# Editing a minibinder against a Chryseobacterium TonB C-terminal domain-containing protein

The target is a TonB C-terminal domain-containing protein from Chryseobacterium.

Target sequence: MKKYLLFILVFRAVSVAAQKDSTVVPGHQTMAVAESASTKPPEFPGGHRAFVTEVLKYFRTYPMVKAEIMSAKAVATFIVDTEGNMVDIKIESYEYKIVRDEFLRALKMVKTKWIPAEQDGKKVRNLMRQPLVFNLQ

Starting binder: MKKYAYIVAVFNEKGEYKVFLVPGKDKKDVKRRLRKFKRKVRKEMKKRGEKPYFRAFLREWDED

Co-folded model of the target and the binder:
């Protein structure tokens, strides 16, 4: 009964910076959808900044600039499997197909392996949510 | 005609981030706009007691 409420609270709690009125961070971070207290989330080598940096290294800007997109939001999901691979990459929500397609392409270019999630000391698959918000300056 | 933009991630110390596109007319202009953007972000984040970290990549493309 409270599944969707818990889901919403997990989002908001992890996305501490819910105030989005300015160009200033705070912002968004990769979030594991954790299920139990014994679950250790997946970890990207070098942390959040390294993951985001690697995605942006592949992210092309010309489709958004050409289309005159001033701002956009998208949310991706993917699974970090027990070998550290990103699998089942999907764009869960988006405002523009062009942003969806580029975000998906850039995520698929990331080949660095994650450190897998662990539950009770064992490697487990874990669903991740990765928001993207950009603004044209 | 050549087009230019920086794609910029701005992080706080917790690793929370936001992405920005900073376009410019040429390489000199886009670098100037990036510097201005960074100054603006530093000023705004200082008001909140936060220190920014930047990772920026230049993009160039031809547009008809």
């Amino acid at each position: 009964m409270k599944k969707y409420l818990l889901f919403i609270l997990v989002f908001r709690a992890v996305s501490v910076a819910a105030q989005k009125d300015s160009t200033v961070v705070p912002g968004h971070q990769t979030m594991a959808v954790a299920e139990s207290a014994s679950t250790k989330p997946p970890e990207f080598p070098g942390g959040h900044r390294a993951f985001v940096t690697e995605v942006l290294k592949y992210f092309r800007t010309y489709p958004m600039v050409k289309a005159e997109i001033m701002s956009a939001k998208a949310v991706a999901t993917f699974i970090v499997d027990t070998e550290g691979n990103m699998v089942d990459i999907k764009i869960e929500s988006y405002e523009y197909k062009i942003v969806r397609d580029e975000f998906l392409r850039a995520l698929k270019m990331v080949k660095t392996k994650w450190i897998p999630a662990e539950q009770d000391g064992k490697k487990v698959r874990n669903l991740m949510r990765q928001p993207l918000v950009f603004n044209l300056q | 005609m050549k087009k230019y933009a920086y794609i910029v991630a701005v992080f706080n110390e917790k690793g929370e981030y936001k992405v920005f596109l900073v376009p410019g007319k040429d390489k000199k202009d886009v670098k100037r706009r990036l510097r201005k953007f960074k100054r603006k972000v530093r000023k705004e984040m200082k008001k909140r007691g936060e220190k920014p970290y930047f990772r920026a990549f230049l993009r160039e493309w031809d547009e008809d």

All structures and outcomes here are computed predictions, not measurements.

## Mutant 1

Problem: Binder Glu44 has no steady target contact, while Glu63 touches target Lys66. Would Glu44Tyr/Glu63Trp hurt the binder's grip?

Solution: Yes, it is predicted to weaken binding, so the starting binder remains the working design. Tyr44 reaches target Phe7 and Trp63 keeps Lys66, but the pose shifts and binder Arg59 leaves target Thr61, possibly outweighing the gain.

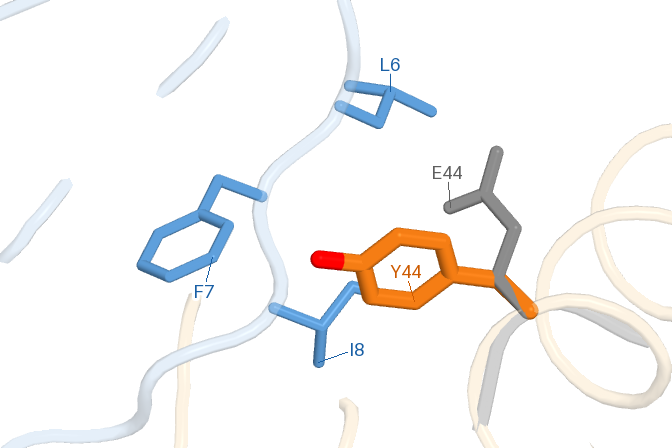
Glu44Tyr near target Phe7, with the old side chain gray, the new one orange and target residues blue. These views use one predicted model apiece and draw its polar contacts as dashes; the description keeps to bonds found in a majority of the models.

## Mutant 2

Problem: Binder Ile7 nestles against target Leu56, Phe59 and Thr61. Could you say whether Ile7Glu is favourable?

Solution: No, it is predicted to be unfavourable. The binder shifts, and Glu7 retains only Thr61. A carboxylate probably suits this largely hydrophobic patch poorly.

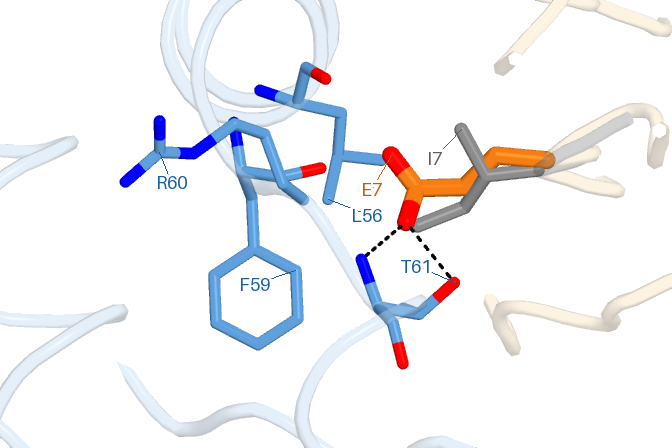
Ile7Glu with target Leu56, Phe59 and Thr61.

## Mutant 3

Problem: Binder Tyr17 touches target Val52 and hydrogen-bonds to Gln130 and the Pro131 backbone. Would one anticipate weaker binding from Tyr17Ile?

Solution: Yes, far weaker binding is predicted. In a shifted pose, Ile17 touches target His48 and Val52. Its side chain cannot form hydrogen bonds, which likely contributes to the loss.

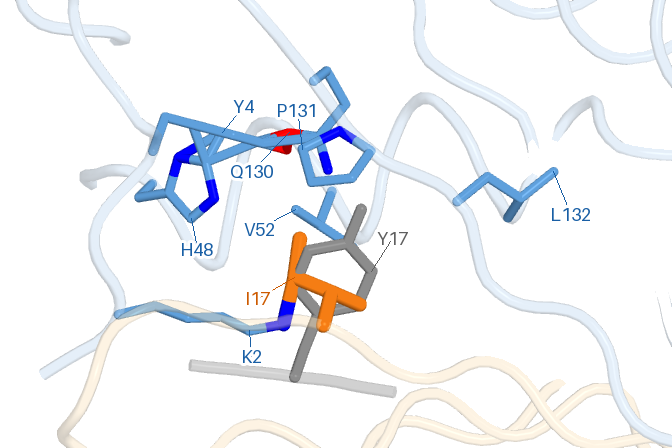
Tyr17Ile with target His48, Val52, Gln130 and Pro131.

## Mutant 4

Problem: Tyr17Asn replaces the same tyrosine, the link to target Val52, Gln130 and Pro131. Briefly, what happens to binding?

Solution: Predicted binding is impaired. Asn17 keeps Val52 and hydrogen-bonds to target His48 as the pose moves. Though polar, it seems too short to reach tyrosine's hydrogen-bond partners.

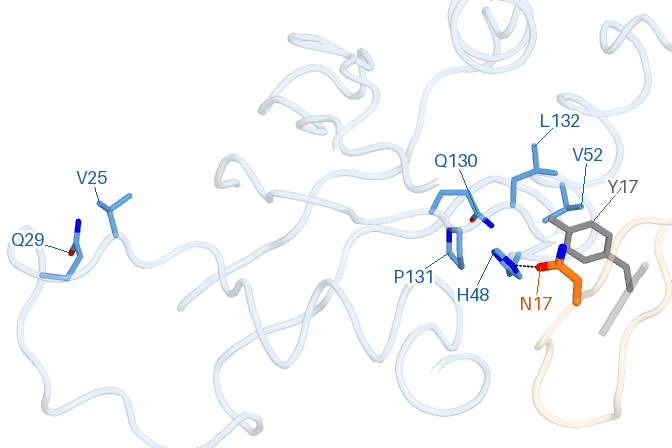
Tyr17Asn with target His48, Val52, Gln130 and Pro131.

## Mutant 5

Problem: Binder Val19 contacts target Leu56, Leu132 and Phe134, and pairs backbone to backbone with Val133 and Asn135. Does Val19Thr bind better?

Solution: No, it is predicted to bind worse. Thr19 keeps the pairing but loses Leu132. Threonine resembles valine in shape, so its hydroxyl is the likely liability among these nonpolar residues.

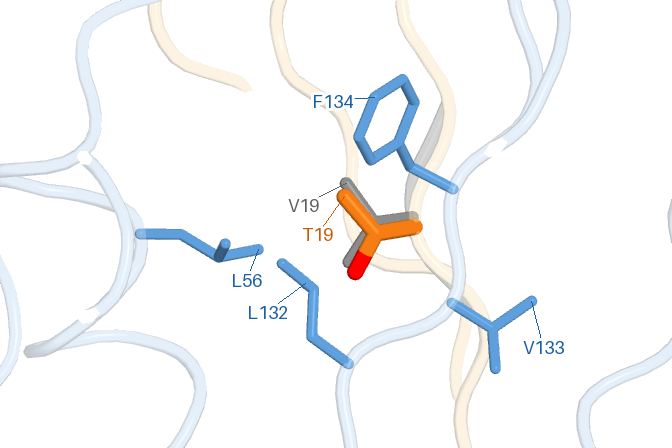
Val19Thr with target Leu56, Leu132 and Phe134.

## Mutant 6

Problem: Binder Lys18 touches target Val133, and binder Arg55 touches target Thr53. Would Lys18Leu/Arg55Glu hurt the grip?

Solution: No, predicted binding improves, and this becomes the working design. Both contacts survive a shift in pose, and Leu18 adds target Leu9 and Phe11. Binder Asn12 and Glu16 also reach that phenylalanine. Extra hydrophobic burial may help, though neither edit is tested alone.

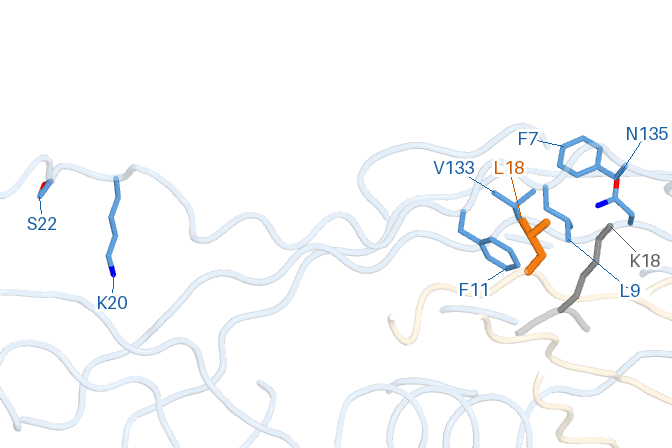
Lys18Leu with target Leu9, Phe11 and Val133.

## Mutant 7

Problem: Binder Lys40 grazes target Leu6, and binder Tyr53 rests against target Arg49. Could you say whether Lys40Arg/Tyr53His is favourable?

Solution: Yes, the prediction is favourable, and both edits join the working design. Arg40 finds no steady partner, while His53 keeps Arg49 and adds a hydrogen bond to it. That bond may contribute, but the edits' effects cannot be separated.

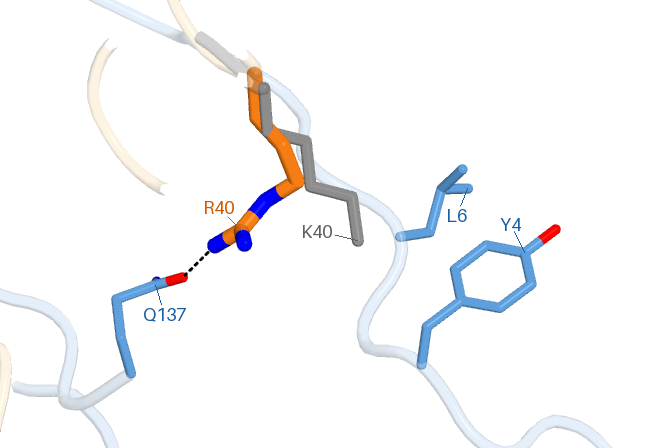
Lys40Arg with target Tyr4, Leu6 and Gln137.

## Mutant 8

Problem: Binder Leu21 contacts target Thr61, Phe134 and Leu136 and pairs with the Asn135 and Gln137 backbones. Binder Arg59 touches target Thr61 and hydrogen-bonds to the Leu56, Lys57 and Phe59 backbones. Would one anticipate weaker binding from Leu21Ile/Arg59Glu?

Solution: No, better binding is expected, and both edits are kept. Ile21 preserves leucine's contacts. Glu59 lies against target Arg60, Thr61 and Tyr62, hydrogen-bonding to the Thr61 side chain and the Thr61 and Tyr62 backbones. Carboxylates suit exposed amides at the start of a helix, which may explain part of the pair's gain.

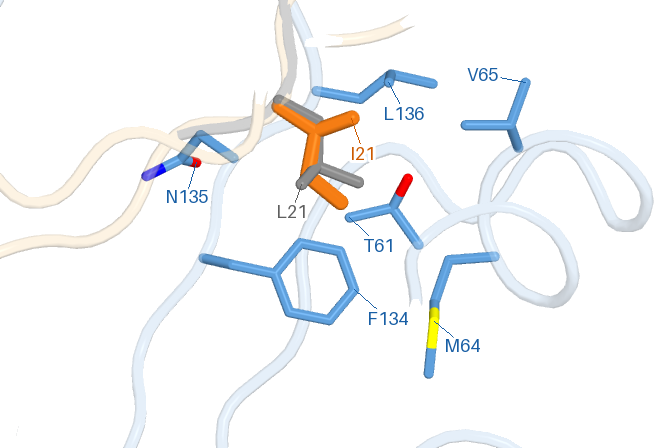
Leu21Ile with target Thr61, Phe134 and Leu136.

## Mutant 9

Problem: Binder Phe11 touches target Arg49 and Val52, while binder Tyr17 engages target His48, Val52, Gln130 and Pro131. Briefly, what does Phe11Ile/Tyr17Arg do?

Solution: It greatly impairs predicted binding. The binder cannot be placed reliably, so its new contacts are unknown. Removing both rings may undermine this end of the interface.

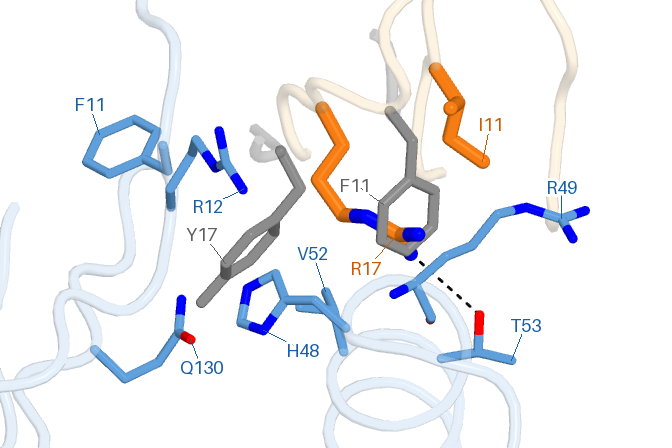
Phe11Ile/Tyr17Arg with target His48, Arg49, Val52 and Gln130.

## Mutant 10

Problem: Binder Gly15 brushes target His48, and binder Glu63 contacts target Lys66. Does Gly15His/Glu63Tyr bind better?

Solution: No, modelled binding is worse. His15 meets target Arg49, but Tyr63 only skims target Val65 and Lys66, and binder Phe20 loses target Phe7. These losses may outweigh the added contact.

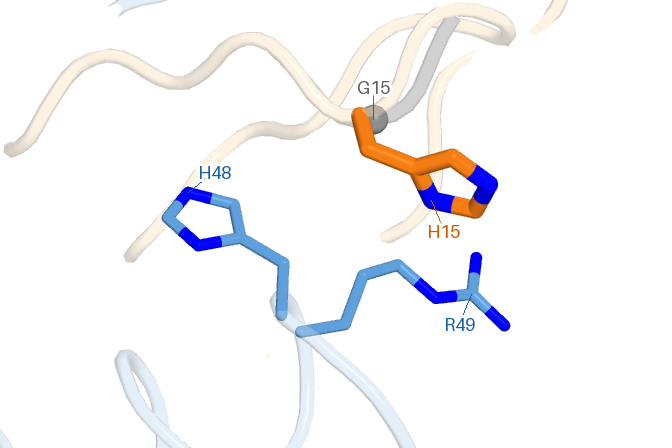
Gly15His with target His48 and Arg49.

## Mutant 11

Problem: Binder Val19 sits among target Leu56, Leu132 and Phe134, and binder Glu55 touches target Thr53. Would Val19Leu/Glu55His hurt the grip?

Solution: Yes, predicted binding weakens sharply. Leu19 keeps valine's partners and backbone bonds, while His55 hardly reaches Thr53. The contacts do not explain so large a drop.

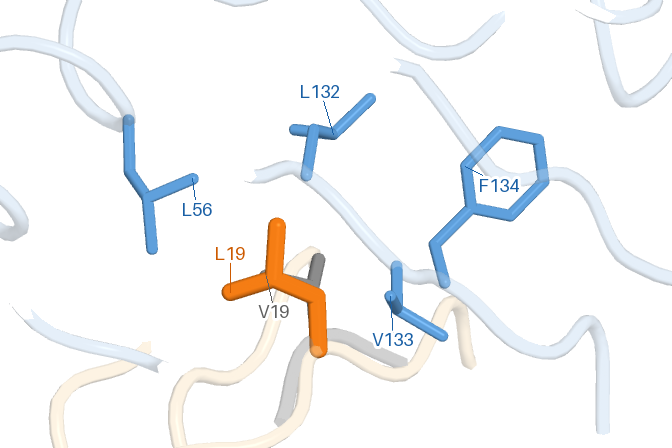
Val19Leu with target Leu56, Leu132 and Phe134.

## Mutant 12

Problem: Binder His53 hydrogen-bonds to target Arg49, and binder Glu59 to target Thr61 and Tyr62. Could you say whether His53Asp/Glu59Trp is favourable?

Solution: No, it is computed to be unfavourable. Binder Asp53 and Glu55 form salt bridges with Arg49, and Trp59 lies along target Tyr58 through Thr61, bonding to the Phe59 backbone. These gains perhaps fail to replace Glu59's hydrogen bonds.

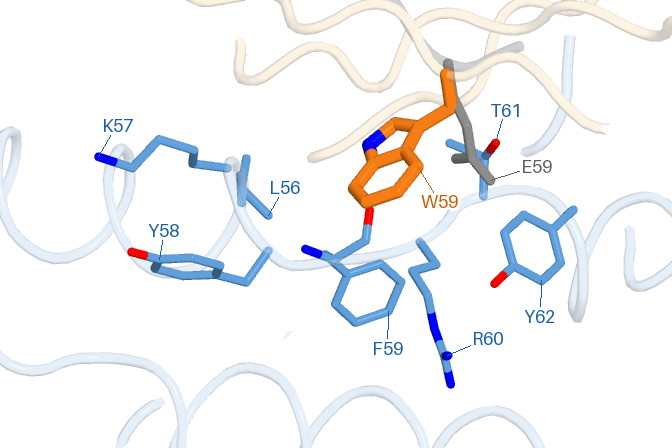
Glu59Trp with target Tyr58 through Tyr62.

## Mutant 13

Problem: Binder Tyr17 hydrogen-bonds to target Gln130 and Pro131, and binder Glu59 to target Thr61 and Tyr62. Would one anticipate weaker binding from Tyr17Ser/Glu59Trp?

Solution: Yes, much weaker binding is expected. Ser17 makes only glancing contacts, Trp59 again lies along target Tyr58 through Thr61, and binder Leu18 trades target Phe11 and Val133 for Ile8. Disrupting both polar anchors is the likely cause.

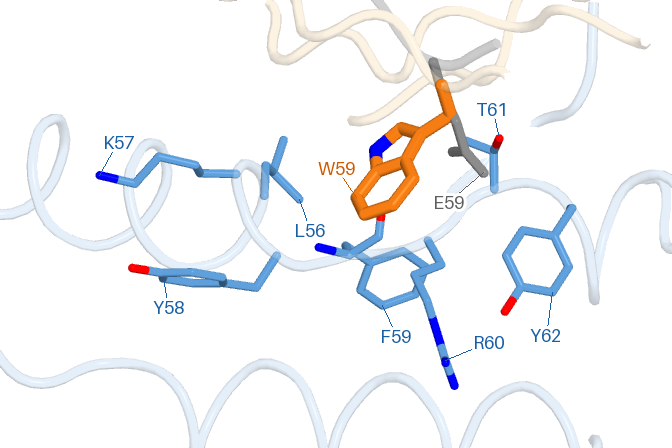
Glu59Trp with target Phe59, Arg60, Thr61 and Tyr62.

## Mutant 14

Problem: Binder Val22 touches target Gln137. Briefly, what does Val22Asn do?

Solution: It impairs predicted binding. Asn22 still touches Gln137, but binder Phe37 loses that residue and binder Phe20 loses target Phe7. Asparagine favours strands less than valine does and may unsettle its neighbours.

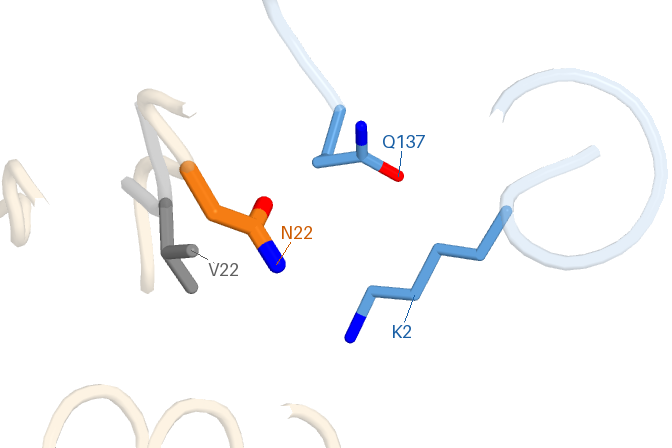
Val22Asn with target Lys2 and Gln137.

## Mutant 15

Problem: Binder Gly15 grazes target His48, and binder Val19 contacts target Leu56, Leu132 and Phe134. Does Gly15His/Val19Asn bind better?

Solution: No, it is predicted to bind worse. The His15 backbone hydrogen-bonds to His48. Asn19 keeps the strand pairing and adds a bond to the target Val133 backbone, but loses both leucines. Reduced hydrophobic contact is a plausible cause, though either edit could contribute.

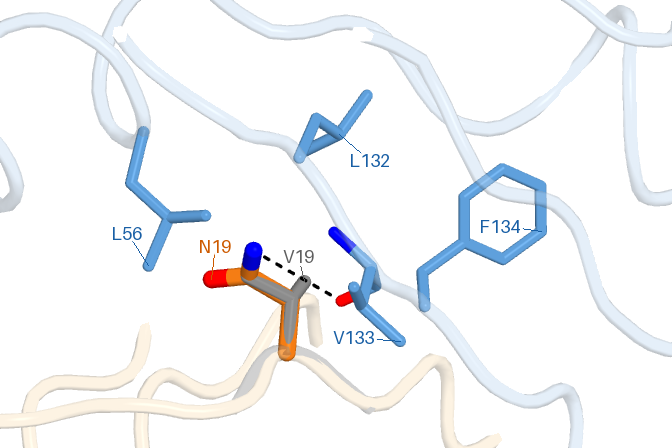
Val19Asn with target Leu56, Leu132, Val133 and Phe134.

## Mutant 16

Problem: Binder Ala9 lightly brushes target Val52 and Leu56. Would Ala9Gly hurt the grip?

Solution: No, predicted binding improves, and the edit joins the working design. Gly9 merely grazes Leu56, so the contacts leave the gain unexplained.

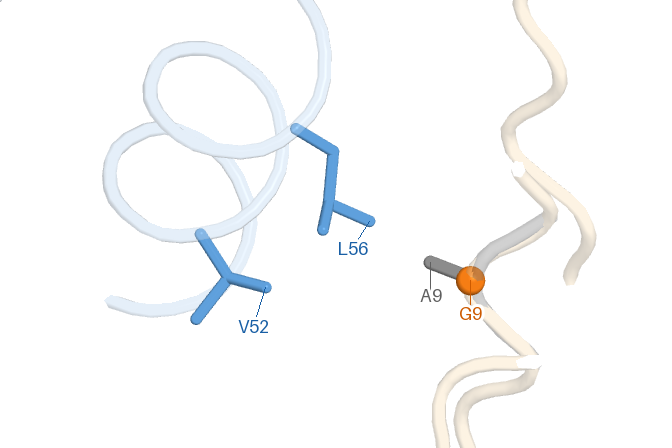
Ala9Gly with target Val52 and Leu56.

## Mutant 17

Problem: Binder Phe11 touches target Arg49 and Val52, and binder Phe20 touches target Asn135 and Gln137. Could you say whether Phe11Leu/Phe20His is favourable?

Solution: No, the prediction is strongly unfavourable. His20 adds target Tyr4 and a hydrogen bond to Gln137, but Leu11 loses Val52, and binder Asn12 and Glu16 lose target Phe11. The binder's ring at position 11 may support this region, although neither edit is isolated.

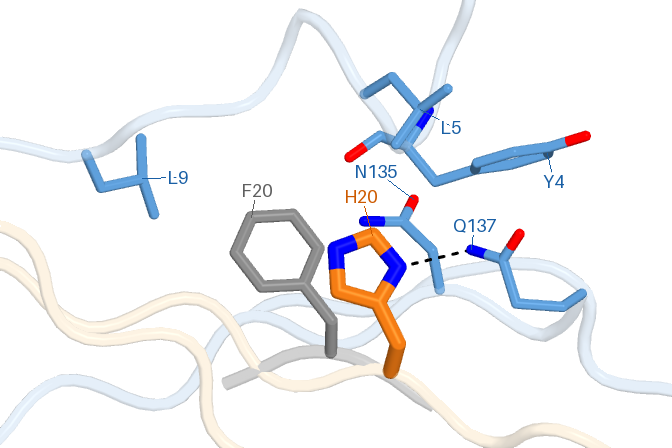
Phe20His with target Tyr4, Asn135 and Gln137.

## What the target wants

The best design is mutant 16, which carries Ala9Gly/Lys18Leu/Leu21Ile/Lys40Arg/Tyr53His/Arg55Glu/Arg59Glu. Its interface is modelled with confidence, and it is predicted to bind far better than the starting binder.

Final sequence: MKKYAYIVGVFNEKGEYLVFIVPGKDKKDVKRRLRKFKRRVRKEMKKRGEKPHFEAFLEEWDED

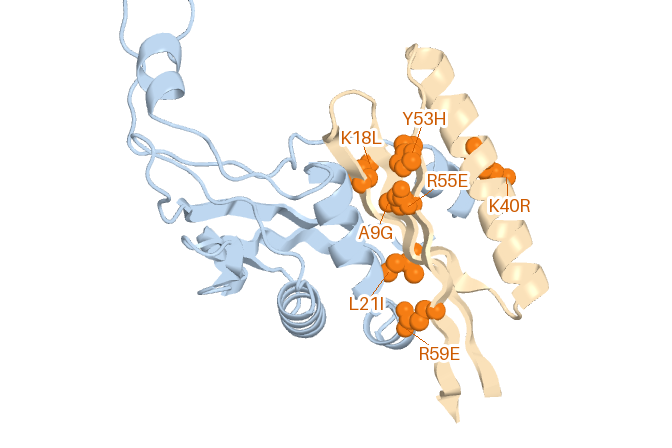
The final complex, with the target pale blue, the binder pale orange and changed side chains as orange spheres.

The predictions favour a binder strand whose positions 19 and 21 pair with the backbone of target Val133, Asn135 and Gln137. Around it they favour hydrophobic side chains: binder Ile7 and Val19 against the patch around target Leu56, with binder Phe11 retained over target Val52. The preferred polar anchors are binder Tyr17, reaching target Gln130 and Pro131, and probably binder Glu59, at target Thr61 and Tyr62.

On the binder, Gly9 is favoured as a single edit, whereas Leu18, Ile21, Arg40, His53, Glu55 and Glu59 are supported only through paired edits. The predictions argue against replacing Tyr17, putting a negative charge at position 7, making positions 19 or 22 polar, or trading established hydrogen bonds for aromatic bulk.